Design review of a nanobody against YhjD

Target, YhjD: MTRLSRIQLQMMEQAIFLPMVISILNRDLAHLKEHQPFKLNEPYIQLVTFTLKEAQKELYQLKQDLRKEKMKVQQIEHDEGFTTYLFVMDGYEEKHKYFNPRIRHRVEELLTYYFLHQEK

Starting nanobody, numbered sequentially along the chain like the target: QVQLQESGGGLVQPGGSLRLSCAASGSGFSGMTAGWYRQDPGKGRELVALIGSNGSTDYAGSVKGRFTISRDNAKNTVYLEMSSLKPEDTAVYYCNAERYVSPRYLEDFWGQGTQVTVSS

Here is the predicted structure of the unmutated complex.
């Protein structure tokens, strides 16, 4: 059971997943530029570049909001099956243990969201 | 807006098999990550299996090789095929589906649960 509100919990979780999305996008962008694996590469490079910029803007805003709420997330344990995070809020801590494939699916869904719901 | 309903639970002897179904009503189910969780009284829900919108699957170590998750998007249904059942598989099994609907909000849905009892 958690003492965090739904909104607070989602902010903490996004502090986990959004940096992973950004890391993946940076890696994918470097791969696209170096290897050019498609017949027409520039549209994919532009898509990834734009998506990366959007994710970075959201992370910046998220970090500001977390600071205002005196919240932070810290990875404290990691093994083959699970990763444990410490959710810290002004004067309060909770441990949250995540099944690693669930993290991957969450990151995939978030990346899918960004690719399919581009702001114009 | 998505409603999930589980079925297929029951009493079975050790070594037996069961097939759980999770029927979704509403729109958008095919774009969601779905999963099966289970829960003993007084404990938190334990992840059993996940299936992404792209069909990728993952299993908890305790069920790998014995359980198979699958989906039929034409029927808006997710299945859990359980074989070689053990007494420790006894639990209420819950279906879950989730997706991002904004950069910060993961929309999720849960069924009411179906009891699986493995008893010698």
């Amino acid at each position: 059971m958690t003492r965090l509100s739904r909104i607070q919990l989602q902010m903490m979780e996004q502090a986990i997943f959004l940096p992973m999305v950004i890391s993946i996008l940076n890696r994918d962008l470097a791969h696209l530029k170096e290897h050019q694996p498609f017949k027409l590469n520039e549209p994919y490079i532009q898509l990834v570049t734009f998506t990366l910029k959007e994710a970075q803007k959201e992370l910046y805003q998220l970090k500001q909001d977390l600071r205002k709420e005196k919240m932070k997330v810290q990875q404290i344990e990691h093994d083959e099956g699970f990763t444990t995070y410490l959710f810290v809020m002004d004067g309060y801590e909770e441990k949250h243990k995540y099944f690693n494939p669930r993290i991957r699916h969450r990151v995939e869904e978030l990346l899918t969201y960004y690719f399919l719901h581009q702001e114009k | 807006q998505v409603q999930l309903q589980e079925s297929g639970g029951g009493l079975v002897q050790p070594g037996g098999s069961l097939r759980l179904s999770c029927a979704a009503s509403g729109s958008g189910f095919s774009g969601m990550t779905a999963g099966w969780y289970r829960q003993d009284p007084g404990k938190g829900r334990e992840l059993v299996a996940l299936i992404g919108s792209n069909g990728s699957t993952d299993y908890a170590g305790s069920v790998k090789g014995r359980f198979t998750i699958s989906r039929d998007n034409a029927k808006n249904t997710v299945y859990l095929e359980m074989s070689s059942l053990k007494p420790e598989d006894t639990a209420v099994y819950y279906c879950n589906a989730e997706r991002y609907v904004s950069p910060r909000y993961l929309e999720d849905f849960w069924g009411q649960g179906t009891q699986v009892t493995v008893s010698s």

No experiment stands behind these structures or binding outcomes; all are computed predictions.

The first mutant is Gly52→His + Leu106→Glu. In CDR2, Gly52 grazes target His105. In CDR3, Leu106 packs against target Arg106 and hydrogen-bonds through its backbone to target Arg6 and Gln10. The mutant is predicted to bind far worse than the starting design, which remains the baseline. It yields no reliable pose, so its contacts cannot explain the loss.

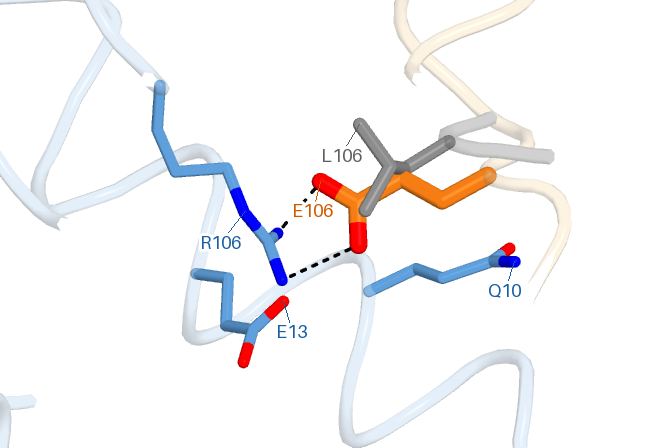
Leu106→Glu near target Gln10, Glu13 and Arg106, with the old side chain gray, the new one orange and target residues blue. Here and below, any dashes link polar atoms that lie close in one sampled model; only those that persist from model to model count as bonds in the text.

In Leu50→Glu + Pro103→Tyr, the CDR2 leucine starts against target Arg102 and His105, while the CDR3 proline packs on target Glu58 and Tyr113 and makes a backbone hydrogen bond to target Gln14. The modelled complex appears much less stable than the baseline. Glu50 forms a salt bridge with Arg102, and Tyr103 reaches target Gln61, Leu62 and Asp65, but the pose shifts and framework Leu47 leaves target Phe99. The new contacts probably do not repay the disrupted fit.

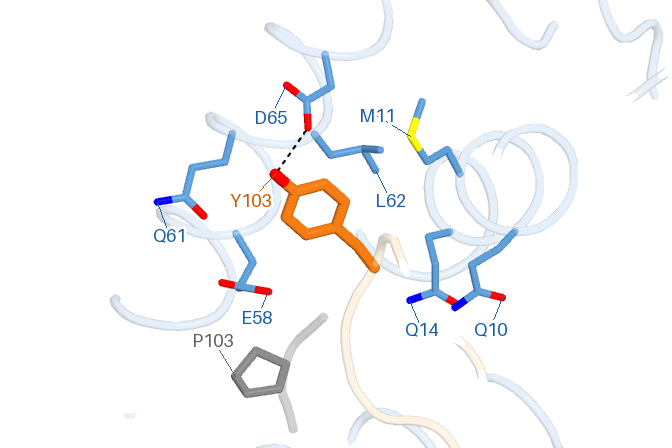
Pro103→Tyr near target Gln14, Gln61, Leu62 and Asp65, with the old binder laid onto the new pose.

Glu98→Gln + Ser102→Ile changes a CDR3 acid paired with target Arg106 and a serine that brushes target Tyr113. Predicted affinity sinks far below the baseline. Gln98 holds Arg106 by a hydrogen bond alone, and Ile102 remains marginal. Removing a negative charge beside an arginine is a plausible cause.

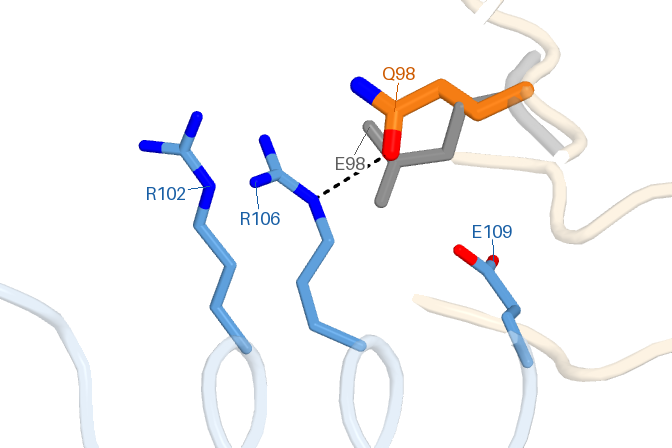
Glu98→Gln near target Arg102, Arg106 and Glu109.

Tyr100→Phe + Arg104→Gly alters two CDR3 side chains. Tyr100 hydrogen-bonds to target Gln14 and packs against it and target Glu109, Leu110 and Tyr113. Binder Arg104 lies along target Leu62 and forms salt bridges with target Glu58 and Asp65. The pair strongly disfavors predicted binding, and no dependable pose emerges. Losing the tyrosine hydroxyl, the arginine's charge or both could be responsible.

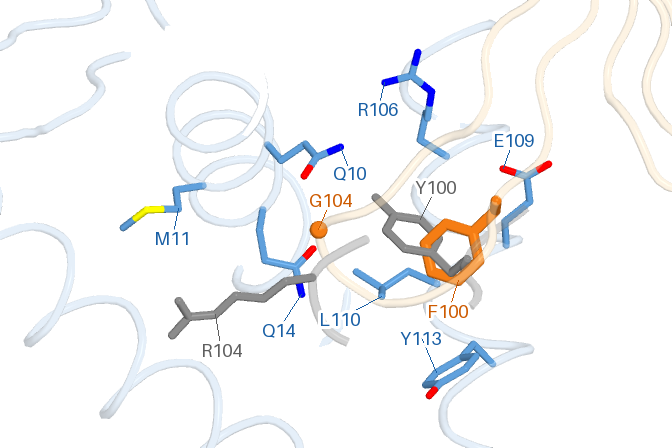
Tyr100→Phe + Arg104→Gly near target Gln14, Glu109, Leu110 and Tyr113.

Ser56→Arg + Tyr105→Gly replaces a CDR2 serine that skims target His105 and Glu108 and a CDR3 tyrosine packed on target Gln10. Modelled engagement intensifies, and this mutant becomes the baseline. Arg56 packs against target His105 and Arg104, despite the latter's like charge. Gly105 hardly reaches Gln10, while binder Arg104 gains packing on target Gln14. Longer reach at 56 or a freer CDR3 may help, but the two cannot be separated.

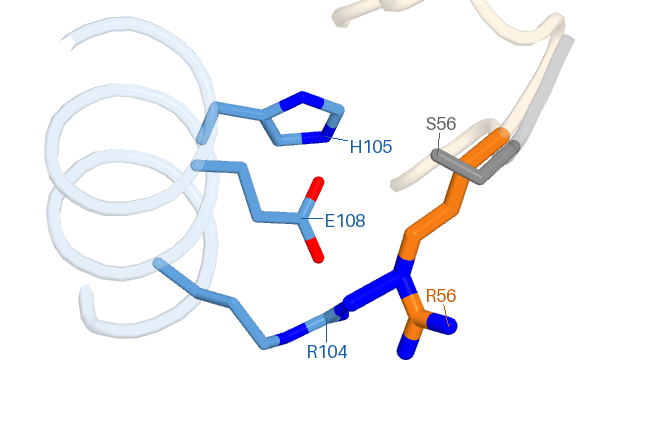
Ser56→Arg near target Arg104, His105 and Glu108.

Val101→Leu + Pro103→Val acts on CDR3, where Val101 grazes target Tyr113 and Pro103 contacts target Gln14, Glu58 and Tyr113. The mutant is predicted to bind worse and is set aside. Leu101 stays peripheral, and Val103 keeps the proline's contacts and adds target Tyr114. Nearby, binder Tyr100 stops packing on Gln14 and binder Leu106 loses its bond to target Arg6, hinting that proline helps shape the loop.

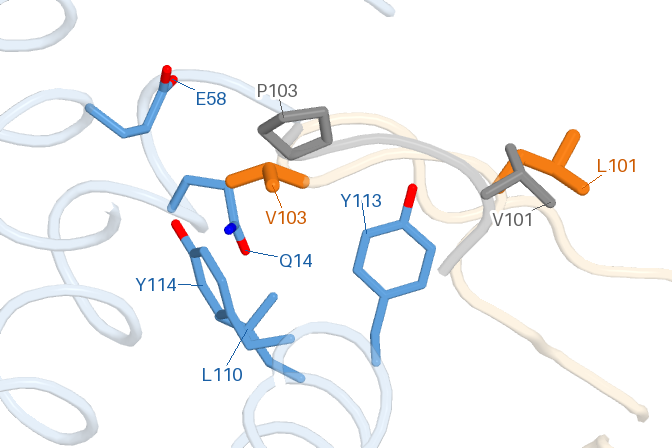
Val101→Leu + Pro103→Val near target Gln14, Glu58, Tyr113 and Tyr114.

Thr33→Pro + Tyr100→Gln replaces a CDR1 threonine that packs on target His105 and hydrogen-bonds to target Glu109, along with the tyrosine spanning target Gln14, Glu109, Leu110 and Tyr113. The computed complex appears less stable than the baseline. Pro33 has little contact, and Gln100 keeps only Leu110 and Tyr113. Both positions loosen their hold on Glu109, which may account for the decline.

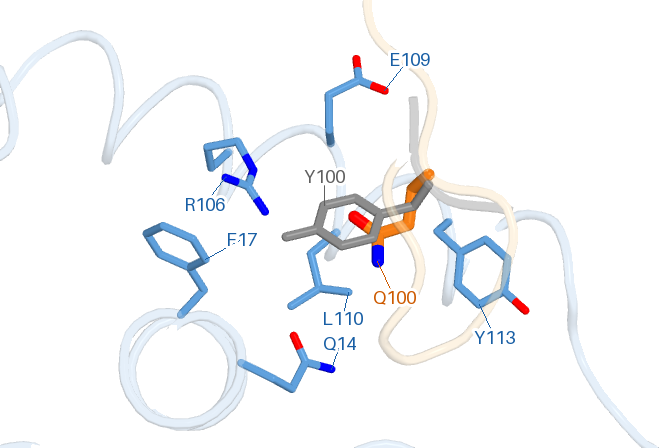
Tyr100→Gln near target Gln14, Glu109, Leu110 and Tyr113.

Gly52→Asn + Arg104→Trp changes the glycine beside target His105 and the arginine paired with target Glu58 and Asp65. Expected affinity falls far below the baseline, with no trustworthy pose. Tryptophan cannot balance those acids and asparagine may crowd CDR2, though neither explanation can be checked.

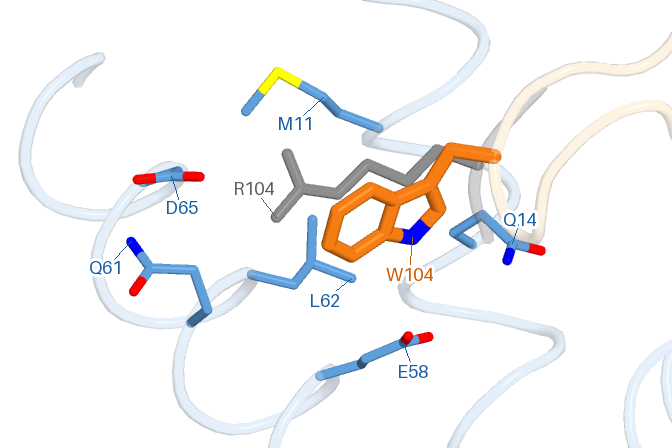
Arg104→Trp near target Glu58, Leu62 and Asp65.

Thr33→Val + Arg104→Tyr takes the hydroxyl bonded to target Glu109 and the charge facing target Glu58 and Asp65. In the model, this strongly disfavors binding. Val33 still packs on target His105 and Glu109, and Tyr104 rests on target Met11, Gln14 and Leu62. The polar links are gone, as is binder Tyr100's hold on Gln14, so packing alone seems a poor substitute.

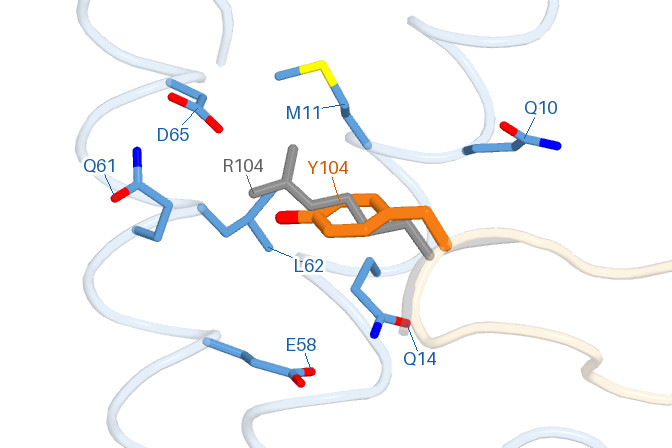
Arg104→Tyr near target Met11, Gln14, Glu58, Leu62 and Asp65.

Thr33→Phe + Arg56→Glu changes the threonine on target His105 and Glu109 and the arginine against target Arg104 and His105. Predicted engagement fades sharply. Phe33 packs without the hydrogen bond. Glu56 makes a salt bridge with target Arg104 but sits close to the like charge of target Glu108. With opposite charges adjacent on the target, reversing this side chain may simply exchange one repulsion for another.

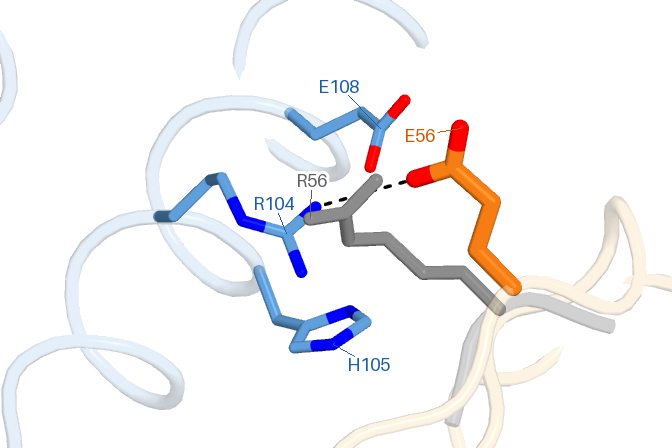
Arg56→Glu near target Arg104, His105 and Glu108.

Arg56→Leu + Pro103→Tyr replaces that same arginine and the proline against target Glu58 and Tyr113. The interface is computed to bind far worse. Leu56 only brushes target Arg104, His105 and Glu108, while Tyr103 keeps the proline's contacts and adds target Tyr114. Lost packing at 56 or lost rigidity at 103 could outweigh that addition.

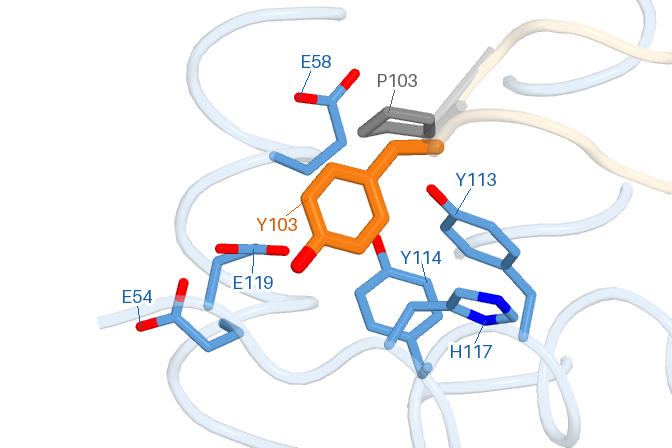
Pro103→Tyr near target Glu58, Tyr113 and Tyr114.

Asn54→Leu + Tyr100→Arg changes a CDR2 residue at the edge of target Glu108 and the tyrosine contacting target Gln14, Glu109, Leu110 and Tyr113. The predicted complex appears more stable, and this mutant becomes the baseline. Arg100 packs on Glu109 and Tyr113 and forms a salt bridge with Glu109, while Leu54 merely grazes target Thr112. Binder Tyr37 gains packing on target Phe99, and binder Leu47 and Leu50 on target Pro101, although binder Thr33 loses its hydrogen bond to Glu109. The new charge pair is an appealing explanation, but Leu54 may contribute.

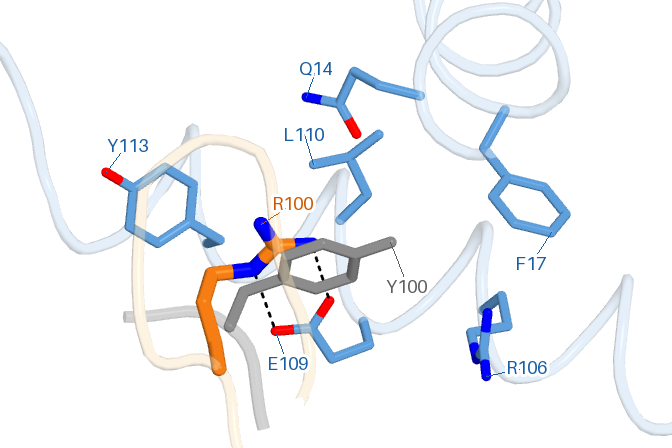
Tyr100→Arg near target Glu109, Leu110 and Tyr113.

Leu50→Ala + Arg104→Asp shortens the leucine covering target Pro101, Arg102 and His105 and reverses the charge facing target Glu58 and Asp65. Computed affinity drops far below the baseline, and no credible pose is found. Alanine would probably leave a gap, and aspartate would be expected to repel the acids.

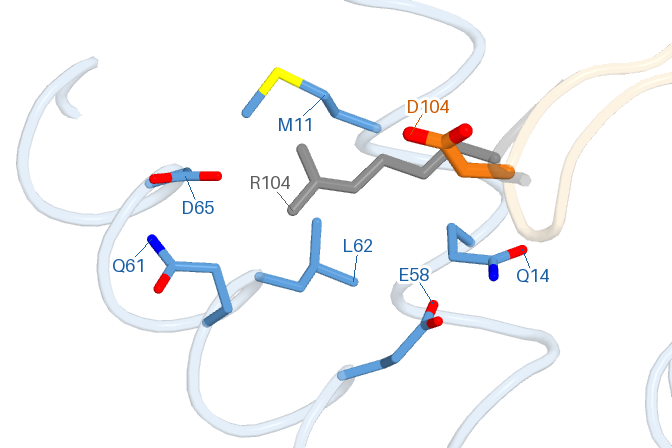
Arg104→Asp near target Glu58, Leu62 and Asp65.

Pro103→Thr + Arg104→Trp alters the proline contacting target Gln14 and Tyr113 and its neighbor, which bridges target Glu58 and Asp65. The pair heavily disfavors modelled binding. Thr103 adds target Tyr114, and Trp104 spreads over target Gln10, Met11, Gln14 and Leu62. However, the acids lose their partner, and binder Arg100 loses its salt bridge to target Glu109. Again, aromatic packing seems unable to replace charge pairing here.

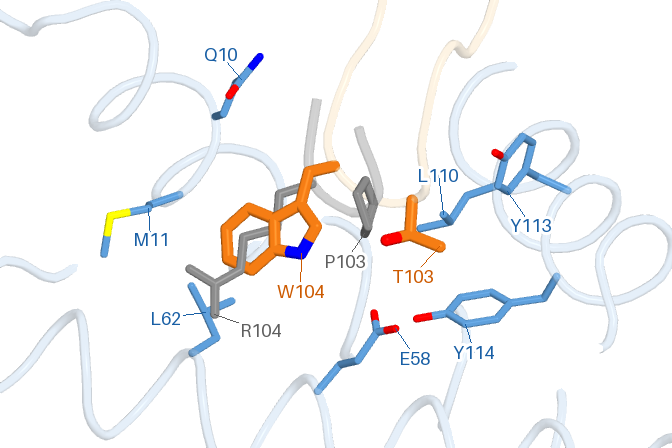
Pro103→Thr + Arg104→Trp near target Met11, Glu58, Leu62, Tyr113 and Tyr114.

Gly52→Thr + Ser102→His changes residues that only skim target His105 and Gln10, respectively. Engagement is predicted to fade steeply. Thr52 brushes target Glu108 and His102 brushes target Tyr113, which explains little. Elsewhere, binder Tyr37 leaves target Phe99, and binder Leu47 and Leu50 leave target Pro101, so added bulk may disturb how the nanobody sits.

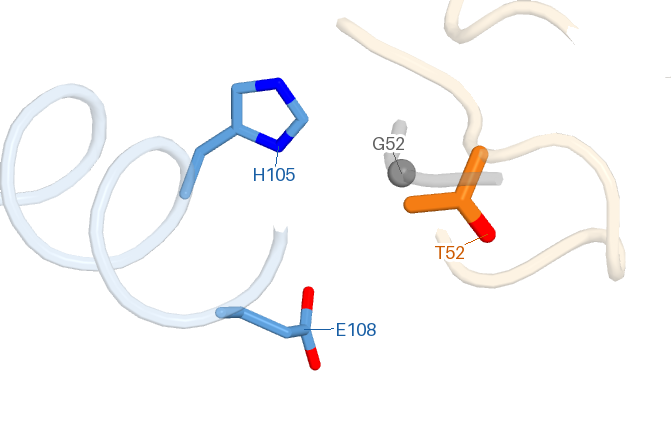
Gly52→Thr near target His105 and Glu108.

Gly52→Pro + Arg100→Ala replaces the glycine by target His105 and the arginine on target Glu109 and Tyr113. The mutant is expected to bind far worse and has no convincing pose. Alanine cannot make the salt bridge, and proline may force a backbone shape that does not suit CDR2.

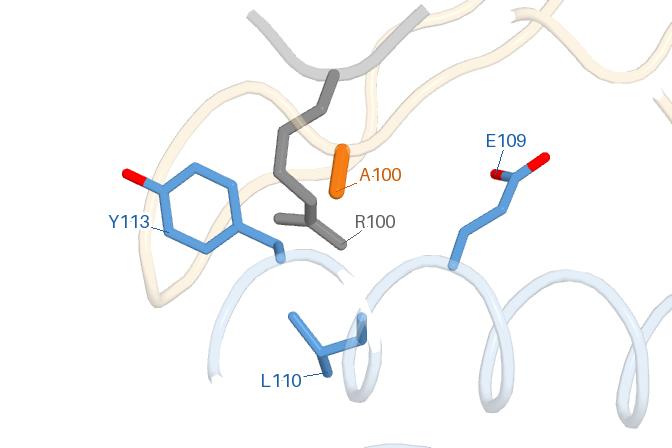
Arg100→Ala near target Glu109, Leu110 and Tyr113.

Leu50→Arg + Arg100→Phe changes the leucine against target Pro101, Arg102 and His105 and the arginine paired with target Glu109. The modelled complex appears far less stable than the baseline. Arg50 gives up that packing and approaches the like charge of target Arg106, while binder Glu98 loses its salt bridge to target Arg102. Phe100 packs on target Glu109, Leu110 and Tyr113 but offers no charge. Both mutations plausibly worsen the electrostatic match.

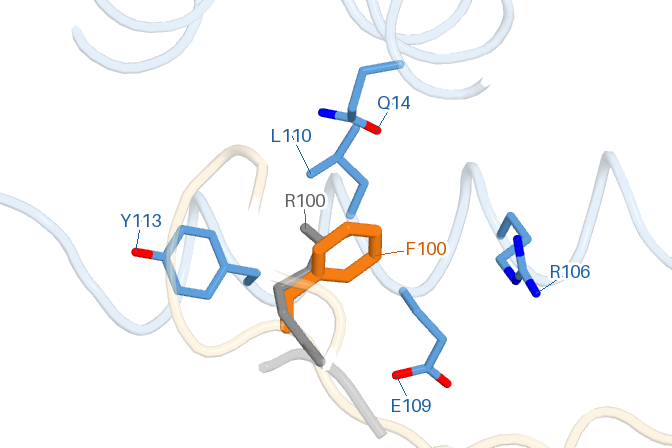
Arg100→Phe near target Glu109, Leu110 and Tyr113.

Leu54→Ile + Arg56→Gln alters the leucine grazing target Thr112 and the arginine now packed on target His105 and Glu108. Predicted affinity sinks far below the baseline. Ile54 has no lasting contact, and Gln56 hydrogen-bonds to Glu108 but leaves His105. Binder Tyr37 also leaves target Phe99, and binder Asp108 loses its salt bridge to target Arg102. Arginine's reach to His105 may matter, though branching at 54 could also reshape the loop.

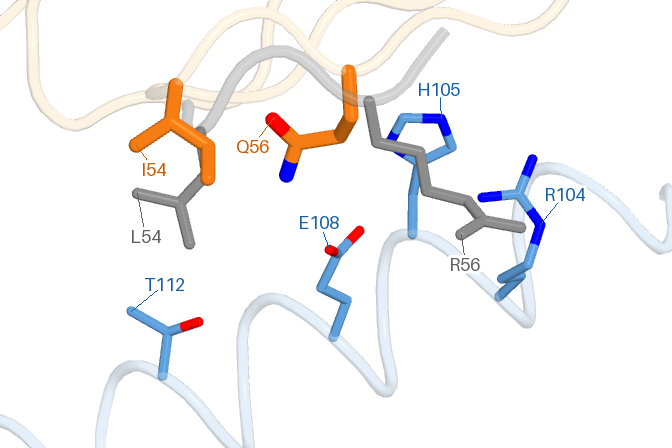
Leu54→Ile + Arg56→Gln near target Arg104, His105, Glu108 and Thr112.

The best design carries Asn54→Leu + Ser56→Arg + Tyr100→Arg + Tyr105→Gly. It is predicted to bind far better than the start, with a confidently modelled interface.

Final nanobody: QVQLQESGGGLVQPGGSLRLSCAASGSGFSGMTAGWYRQDPGKGRELVALIGSLGRTDYAGSVKGRFTISRDNAKNTVYLEMSSLKPEDTAVYYCNAERRVSPRGLEDFWGQGTQVTVSS

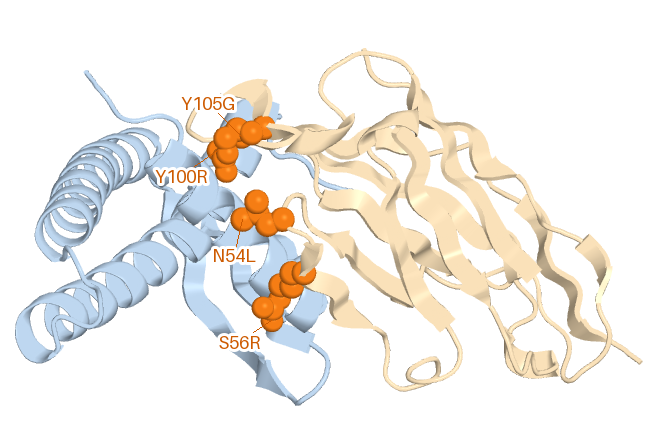
The whole final complex, with the target pale blue, the binder pale orange and side chains that differ from the start as orange spheres.

Because mutations came in pairs, preferences at single positions are inferences. The predictions favor matched charges: binder Arg104 against target Glu58 and Asp65, binder Arg100 against target Glu109 and Tyr113, binder Asp58 against target Arg104, and binder Glu98 and Asp108 beside target Arg102, with Glu98 also reaching target Arg106. They favor the long arginine at binder position 56, across target His105 and Glu108, despite the positive charge nearby.

Nonpolar packing in the favored model comes from binder Tyr37, Leu47 and Leu50 over the target's Phe99, Pro101, Arg102 and His105, and from binder Leu106 on target Arg106. Binder Thr33 rests on His105, while binder Pro103 meets target Gln14 and Tyr113 and probably steadies CDR3.

On the binder, the predictions argue against any side chain at Gly52, a charged or very small residue at 50, neutralizing Glu98, and replacing Thr33, Arg56 or Pro103. They argue most consistently against trading the charge at 104 for aromatic bulk, even where the ring finds more surface to touch.